Antibody Fv design against a Dysgonomonas STAS-like domain-containing protein

The target is a STAS-like domain-containing protein from Dysgonomonas.

Target sequence (residues named without a prefix): MKISNIIKSNLAITYQQGEKVRDRIIKKLYHGKRATVDCGGLICMTTHFLYPITDLVLLYPKEYLEKHIRFTNISKSNADLLRRCIDNTLKLKESDT

Starting Fv (heavy chain H: and light chain L:, each numbered sequentially): VH: QVQLVQSGAEVKKPGSSVKVSCKASGGTLLVFRTSWVRQAPGQGLEWMGWIFLVFGRTNYAQKFQGRVIITADESSNTAYMELNSLKSEDTAVYYCAKTPLGSLRKQKGLFMRGLDIWGQGTMVTVSS VL: DIVLTQTPLSLPVSLGDQASISCRSSQSLLKNNGYNLLHWYLQKPGQSPKLLIYKASNRASGVPDRFSGSGSGTDFTLKISRVEAEDLGVYFCSQDLQYAQLTFGAGTKLELK

Predicted structure:
Amino acid sequence: MKISNIIKSNLAITYQQGEKVRDRIIKKLYHGKRATVDCGGLICMTTHFLYPITDLVLLYPKEYLEKHIRFTNISKSNADLLRRCIDNTLKLKESDT
Amino acid sequence: QVQLVQSGAEVKKPGSSVKVSCKASGGTLLVFRTSWVRQAPGQGLEWMGWIFLVFGRTNYAQKFQGRVIITADESSNTAYMELNSLKSEDTAVYYCAKTPLGSLRKQKGLFMRGLDIWGQGTMVTVSS
Amino acid sequence: DIVLTQTPLSLPVSLGDQASISCRSSQSLLKNNGYNLLHWYLQKPGQSPKLLIYKASNRASGVPDRFSGSGSGTDFTLKISRVEAEDLGVYFCSQDLQYAQLTFGAGTKLELK
């Protein structure tokens, strides 16, 4: 699945855009499929966009997500941002059980 | 915006069953908990249970355990509540309502709770 | 089960009055993360309930600022600074501290004198 096609933009900046991508990932996982998330063609990617996606660690074990979700064509800076968003979300997970 | 639209009113005899539907639009029911809440005429609200379809999880209020079956169908984006062995005291309006998925970091607080969107309600009348 | 006790059960008002509704919980609703899992709903005549206040003090989208929620632990209050005709109906508090044990207060009917 290509992010720019899902959000119909090269700018991945809003929470609502992130929710659309999250929902597509959840549908793939529900049907027993792997999700390949293609970041190609994006000009920017923000924490607002990423947080709905990284919230998946509230629903699934991190190891499951690492096995079933792949990000492709992602810049080093955006990959680092993604990792930071995951880490921040995991700090919150212990307070919602 | 998510909307929940329920099936029409029903009249049932004691001892029978009813199955109420709740169709979601504007979002997938995979990403939120769908609760069922009833209200007898002139009375307060009574939580019956919820379904979280993405994990195939259900949870029932103790009062309804053994009589209520809550299901959902992803392909039709519809949740269902079936109540068995109906009695006259089961006469009520039955609501579906949703709890949003995950934490909402941009609103006050890290977690969104409560039932933020409700269906229009379904009147179920149980009479001889 | 967590019992929620609302007072008063009926609250007659004139338009423009300030109104105050109490909800008391049999157990603390304060989570370790500092949030109180107490919510307020308004049910207008002939309508479904609508979320008014979530987590004790946060107004839901579209809710006027004349509504405010306060309290922590076991004692919670909903206030309406100036009652308008569209505010009439039944107010319910609810808790979802434990997902398997959601409960509602009995309701407070806000009605004209």

All structures here are computed, and each change in binding is likewise a prediction rather than a measurement.

The first round replaces F with W at position H:55, in CDR-H2. This is predicted to stabilize the complex greatly, and the variant becomes the parent for the next round. The phenylalanine rests against target L59 and Y60, whereas the tryptophan makes a hydrogen bond to the L59 backbone. Its indole NH offers a donor that phenylalanine lacks, which probably contributes to the gain. Nearby, H:V54 now meets Y60, H:L104 reaches L58, and H:V31 takes over from H:T28 against D23.

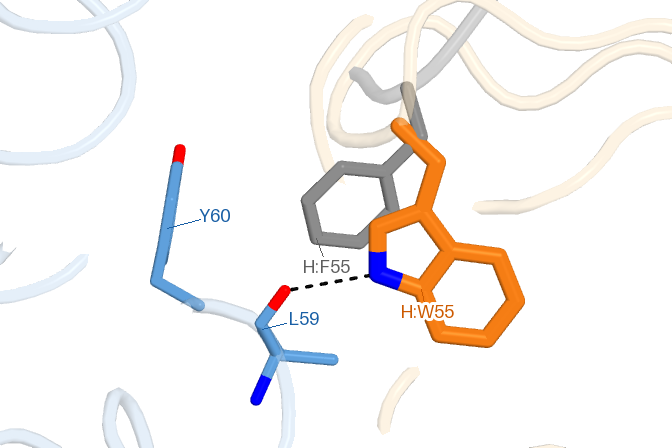
F to W at position H:55 beside L59 and Y60, with the old side chain in gray, the new one in orange and target residues in blue. Each close-up shows one of several predicted models, with close polar atoms joined by dashes; only those that persist from model to model count as bonds in the text.

Round 2 makes two replacements in CDR-H3, G to A at position H:102 and G to K at position H:109. The pair comes out ahead in the prediction and is carried forward. H:A102 only grazes D55, where the glycine grazed Y15 and D55, and H:K109 adds a faint touch on L92. The binder also shifts: H:T28 returns to D23 with a backbone hydrogen bond, H:V31 displaces H:L101 at R22, and H:E74 loses a salt bridge to K27. Removing glycines may steady the loop, though neither replacement can be credited alone.

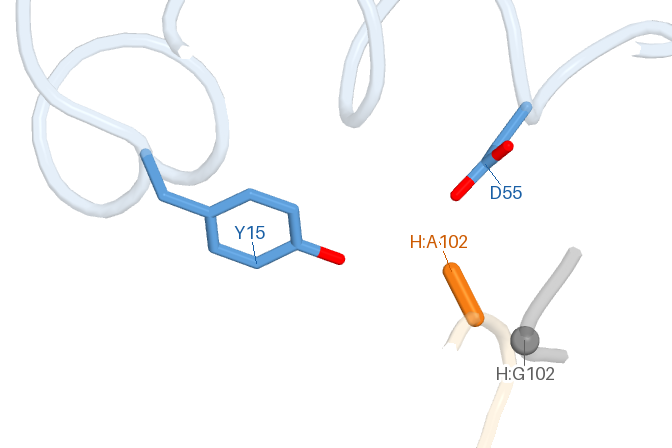
G to A at position H:102 near Y15 and D55, with the old binder overlaid on the new pose.

Round 3 combines F to N at position H:52, L to M at position H:101, Y to F at position L:35 and K to I at position L:55. Together they are predicted to destabilize the complex, so the parent stays. H:N52 gives up the aromatic contact with L59, and H:M101 keeps D55 and L59 but lets go of L58. In the light chain, L:F35 loses a slight contact with S95, and the uncharged L:I55 cannot keep the salt bridge to D96. Any of these losses could matter.

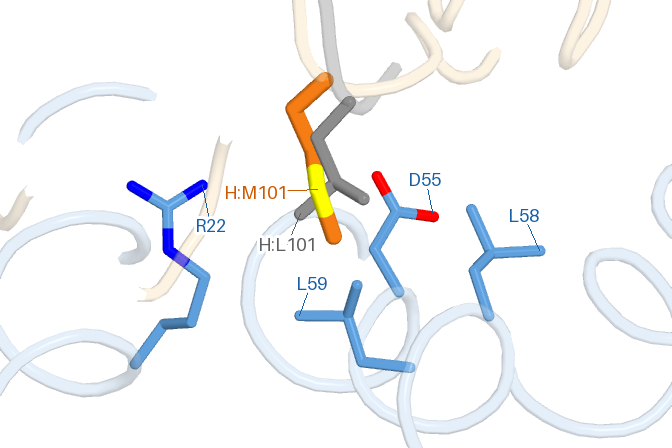
L to M at position H:101, shown with R22, D55, L58 and L59.

In round 4 the replacements are T to K at position H:28, F to Q at position H:52, W to F at position H:55 and L to F at position H:101. The variant comes out far behind in the prediction and is dropped. It cannot be placed reliably on the target, so its new contacts are unknown. In the parent, H:T28 holds D23 and the other three residues all lie against L59. Disturbing that cluster, including the tryptophan's hydrogen-bond donor, is a plausible cause.

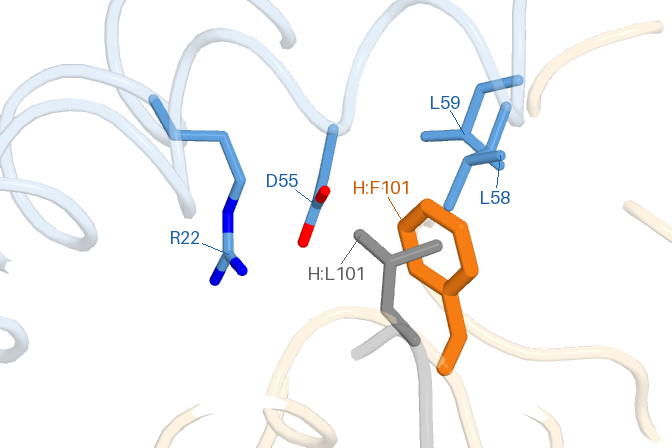
L to F at position H:101, with R22, D55, L58 and L59 drawn.

Round 5 brings L to Y at position H:53, W to Y at position H:55, R to Y at position H:105 and K to S at position L:31. The set is predicted to destabilize the complex severely and is not kept. Here too the modelled placement is too uncertain to read. The parent uses H:L53 against Y30, H:W55 against L59 and L:K31 against T97, while H:R105 touches Y51, pairs with D55 and hydrogen bonds to T89. Losing the tryptophan is one suspect, but the effects cannot be separated.

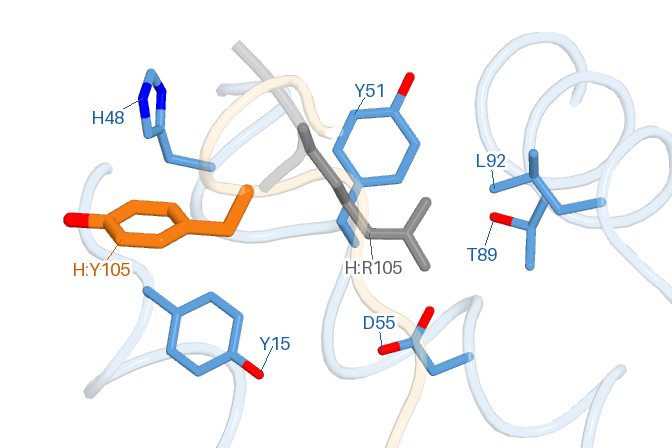
R to Y at position H:105 among Y15, H48, Y51, D55, T89 and L92.

Round 6 tests L to I at position H:30, L to R at position H:110, F to N at position H:111 and N to S at position L:33. In the prediction this variant falls far behind the parent, which is retained. H:I30 keeps the leucine's contacts with I26, K27 and Y30, and H:R110 still just brushes L92. The larger change is at H:111, where phenylalanine spans L58, L92, K93 and D96 but the small, polar asparagine hardly reaches L92. L:S33 loses the hydrogen bond to the S95 backbone, and in the shifted pose H:R105 leaves D55 and T89. A loosened hold on the target's C-terminal helix is a likely explanation.

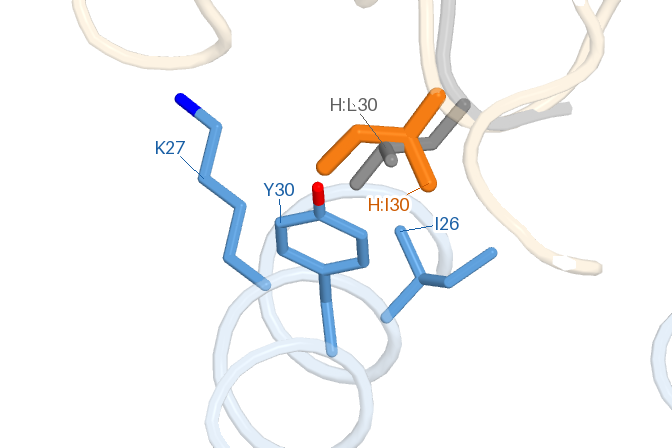
L to I at position H:30 next to I26, K27 and Y30.

Round 7 pairs L to I at position H:30 with K to G at position H:109. The prediction puts it behind, and the parent is unchanged. This time H:I30 contacts K27 and Y30 but misses I26, perhaps because isoleucine branches closer to the backbone. H:G109 trades a faint contact with L92 for one with D96, while H:V31 leaves R22 and H:F111 leaves L92. Either the altered branching or a more flexible CDR-H3 could be responsible.

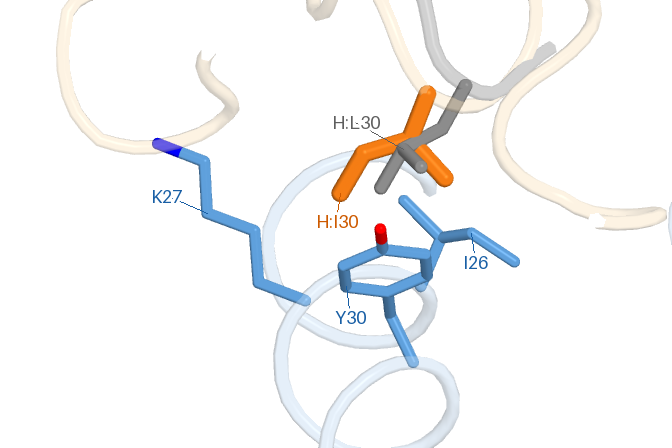
L to I at position H:30, shown against I26, K27 and Y30.

Round 8 has a single replacement, V to L at position H:31 in CDR-H1. It is predicted to destabilize the complex and is discarded. Valine sits among R22, I26 and L59, whereas leucine keeps only R22 and I26, and the backbone hydrogen bond from H:T28 to D23 disappears. The site seems to suit a compact hydrophobic residue, with the extra carbon nudging the loop out of place.

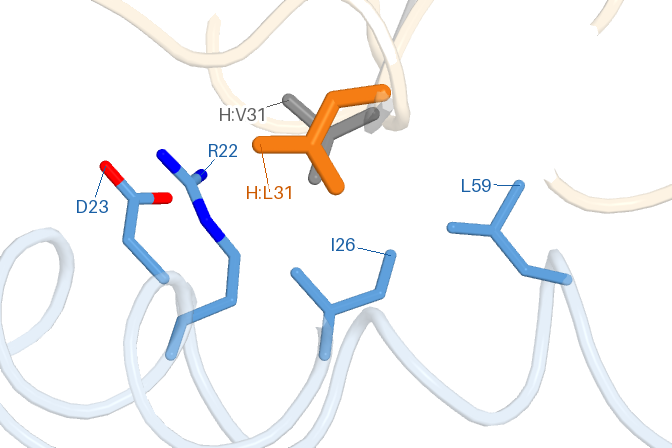
V to L at position H:31 with R22, D23, I26 and L59.

Round 9 introduces T to I at position H:28 and L to K at position H:110. This pair comes out behind in the prediction, leaving the parent in place. H:I28 lies against D23 and K27 but no longer makes the backbone hydrogen bond to D23, and it puts a nonpolar group beside charged residues. H:K110 loses the leucine's slight touch on L92, and H:V31 parts from R22. The added packing apparently does not repay these losses.

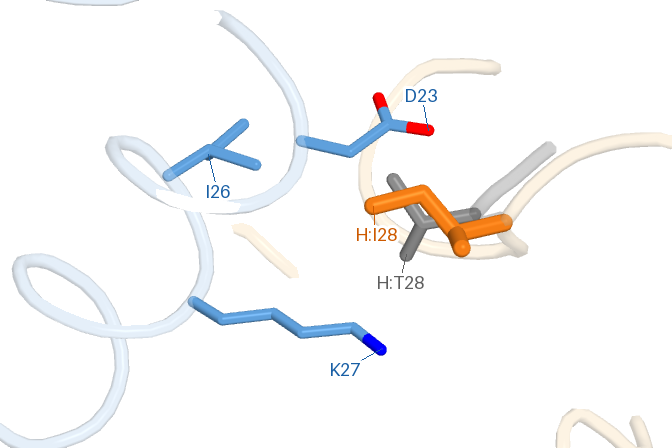
T to I at position H:28 near D23, I26 and K27.

Round 10 changes K to F at position H:109. Predicted stability is essentially unchanged, and the lysine stays. Where lysine skims L92, the new ring settles against D96, as does L:Y35. However, H:F111 loses both L92 and D96. The contacts appear to be redistributed with no net benefit.

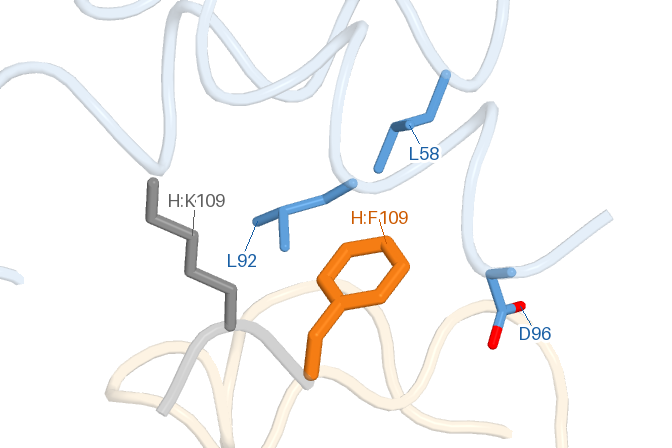
K to F at position H:109 beside L58, L92 and D96, with the old binder overlaid on the new pose.

In round 11, L to W at position H:101 is tried alone. The replacement is predicted to destabilize the complex, so leucine is kept. Despite its size, tryptophan contacts only D55 and L59, giving up L58. More distant contacts go too: the hydrogen bonds from H:T28 to D23 and from L:N33 to S95, and H:F111 against L92. This suggests that a bulky ring here disturbs the seating of the whole Fv.

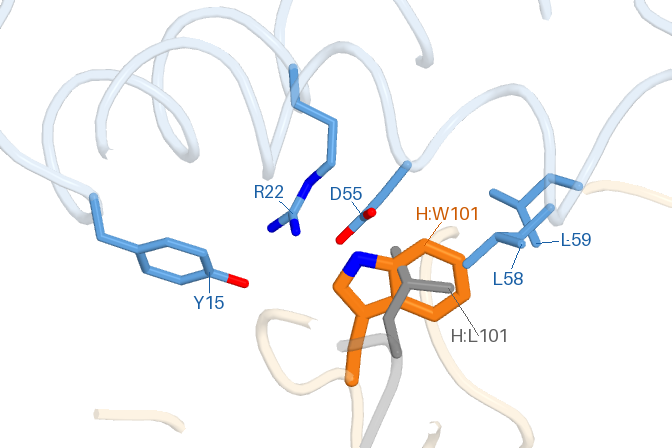
L to W at position H:101 amid Y15, R22, D55, L58 and L59.

Round 12 combines R to F at position H:105 with K to Y at position H:109. The variant comes out about level in the prediction and is not adopted. H:F105 abandons Y51, the D55 salt bridge and the T89 hydrogen bond, and rests on target H48 instead. H:Y109 covers L92 and D96, and H:L104 gains Y51 and L92. Meanwhile H:F111 loses L92, L:K55 its salt bridge and H:T28 its hydrogen bond. Either the new packing compensates, or the arginine contributes less than its contacts suggest.

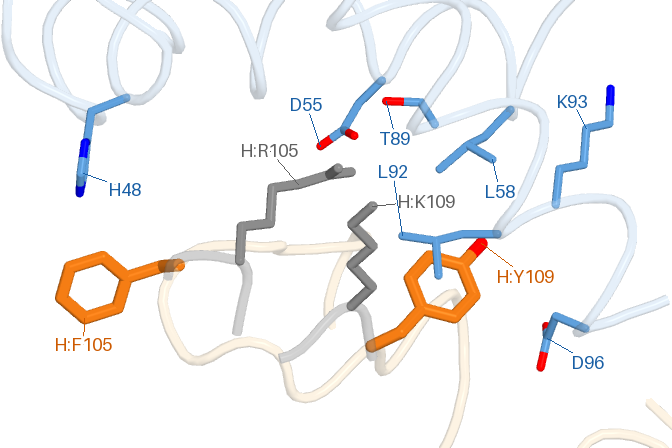
R to F at position H:105 and K to Y at position H:109, with H48, D55, L58, T89, L92, K93 and D96.

Round 13 makes the replacements R to D at position H:105, Q to H at position H:107, L to M at position H:110 and Q to S at position L:98. They are predicted to stabilize the complex, and this variant becomes the parent. H:D105 makes none of the arginine's contacts, and positions H:107 and L:98 have no lasting target contact before or after. H:M110 lightly touches D96 as well as L92, and L:Y35 comes to rest on D96. These small additions do not explain the gain, though the result shows that the D55 salt bridge is dispensable in this combination.

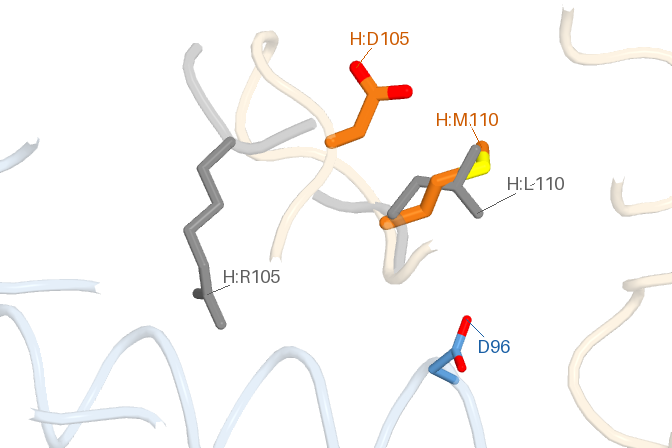
R to D at position H:105 and L to M at position H:110, with D96 drawn and the old binder overlaid on the new pose.

Round 14 tries F to L at position H:52, L to I at position H:53, K to N at position H:109 and F to Y at position H:111. The result comes out behind in the prediction and is set aside. H:L52 loses L59, H:I53 keeps Y30, and H:N109 sits more firmly on L92. H:Y111 gains a hydrogen bond to D55 and retains L58 and L92, but leaves K93 and D96. L:K55 finds a salt bridge with E94, while L:N33 loses its hydrogen bonds to the S95 and D96 backbone. The new polar contacts seem not to offset the losses at L59 and the helix end.

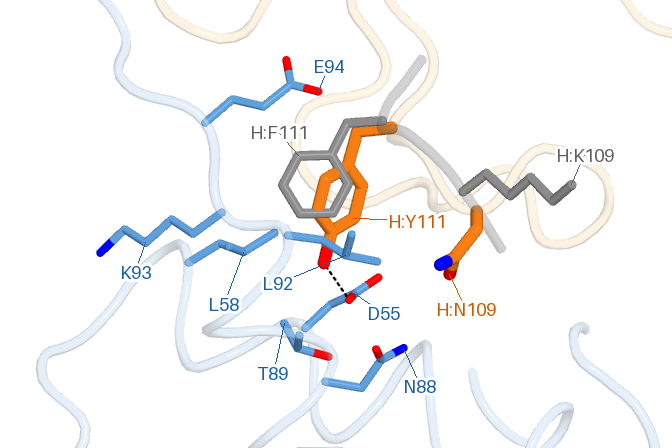
F to Y at position H:111 and K to N at position H:109, with D55, L58, N88, T89, L92, K93 and E94.

Round 15 replaces L with V at position H:101 and L with Y at position H:104. The two are predicted to destabilize the complex, and the parent stands. The shorter H:V101 keeps L59 but no longer reaches D55. H:Y104 moves from Y51 to L92, and H:F111 loses K93. Although H:A102 gains L58 and H:K106 gains target H48, the original leucines appear to fit this surface better.

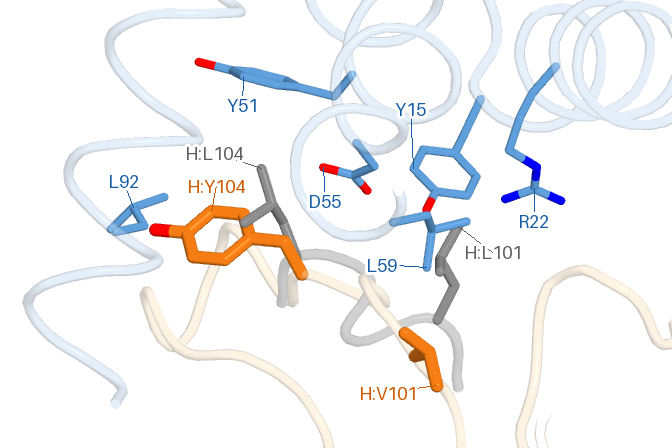
L to V at position H:101 and L to Y at position H:104, with Y15, R22, Y51, D55, L59 and L92.

Round 16 makes S to P at position H:103 and L to T at position H:104. This variant comes out behind in the prediction and is not carried forward. The faint contact at H:103 moves from D55 to Y15, and H:T104 also turns to Y15, leaving Y51. Both L:N33 and L:Y35 stop packing against D96. Proline restricts the backbone and threonine offers less hydrophobic surface, so either may reshape the loop unfavorably.

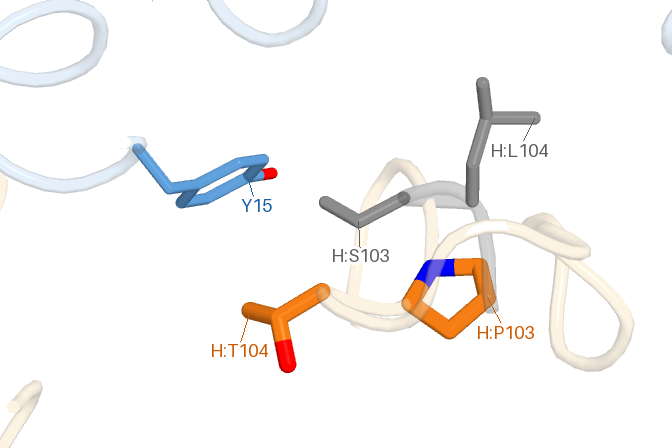
L to T at position H:104 and S to P at position H:103 near Y15, with the old binder overlaid on the new pose.

The best design overall is the round 13 variant, which comes out far ahead of the start in the prediction and has a confidently modelled interface. It carries H:W55 from round 1, H:A102 and H:K109 from round 2, and H:D105, H:H107, H:M110 and L:S98 from round 13.

Final Fv: VH: QVQLVQSGAEVKKPGSSVKVSCKASGGTLLVFRTSWVRQAPGQGLEWMGWIFLVWGRTNYAQKFQGRVIITADESSNTAYMELNSLKSEDTAVYYCAKTPLASLDKHKKMFMRGLDIWGQGTMVTVSS VL: DIVLTQTPLSLPVSLGDQASISCRSSQSLLKNNGYNLLHWYLQKPGQSPKLLIYKASNRASGVPDRFSGSGSGTDFTLKISRVEAEDLGVYFCSQDLSYAQLTFGAGTKLELK

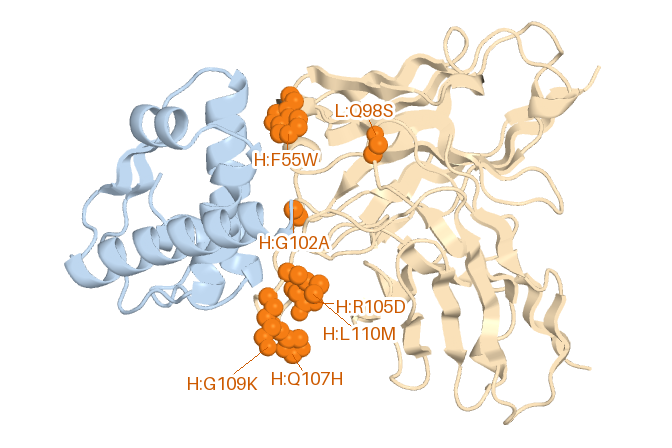
The final complex, with the target in pale blue, the binder in pale orange and side chains that differ from the start as orange spheres.

The predictions favor a binder that covers this mostly helical surface with closely fitted hydrophobic residues and a few polar anchors. Around L59, they favor tryptophan at H:55 for its hydrogen bond to the target backbone, phenylalanine at H:52 and leucine at H:101, with H:L104 against Y51. Along the helix from R22 to H31, they favor threonine at H:28, leucine at H:30 and compact valine at H:31, supported by H:L53, H:V54 and the framework residue H:E74. At the C-terminal helix, they favor phenylalanine at H:111 across L58, L92, K93 and D96, with L:N33 bonding to the backbone, L:Y35 packing on D96 and L:K55 pairing with its charge.

The predictions argue most directly against added bulk at H:31 or H:101. Replacing H:F52 or H:F111, or placing a positive charge at H:110, also fares poorly, though only in combination with other replacements. An aromatic residue at H:109 brings no predicted gain, and H:105 need not form a salt bridge. A new contact is seldom favored when it costs the existing hold on D23, L59 or the C-terminal helix.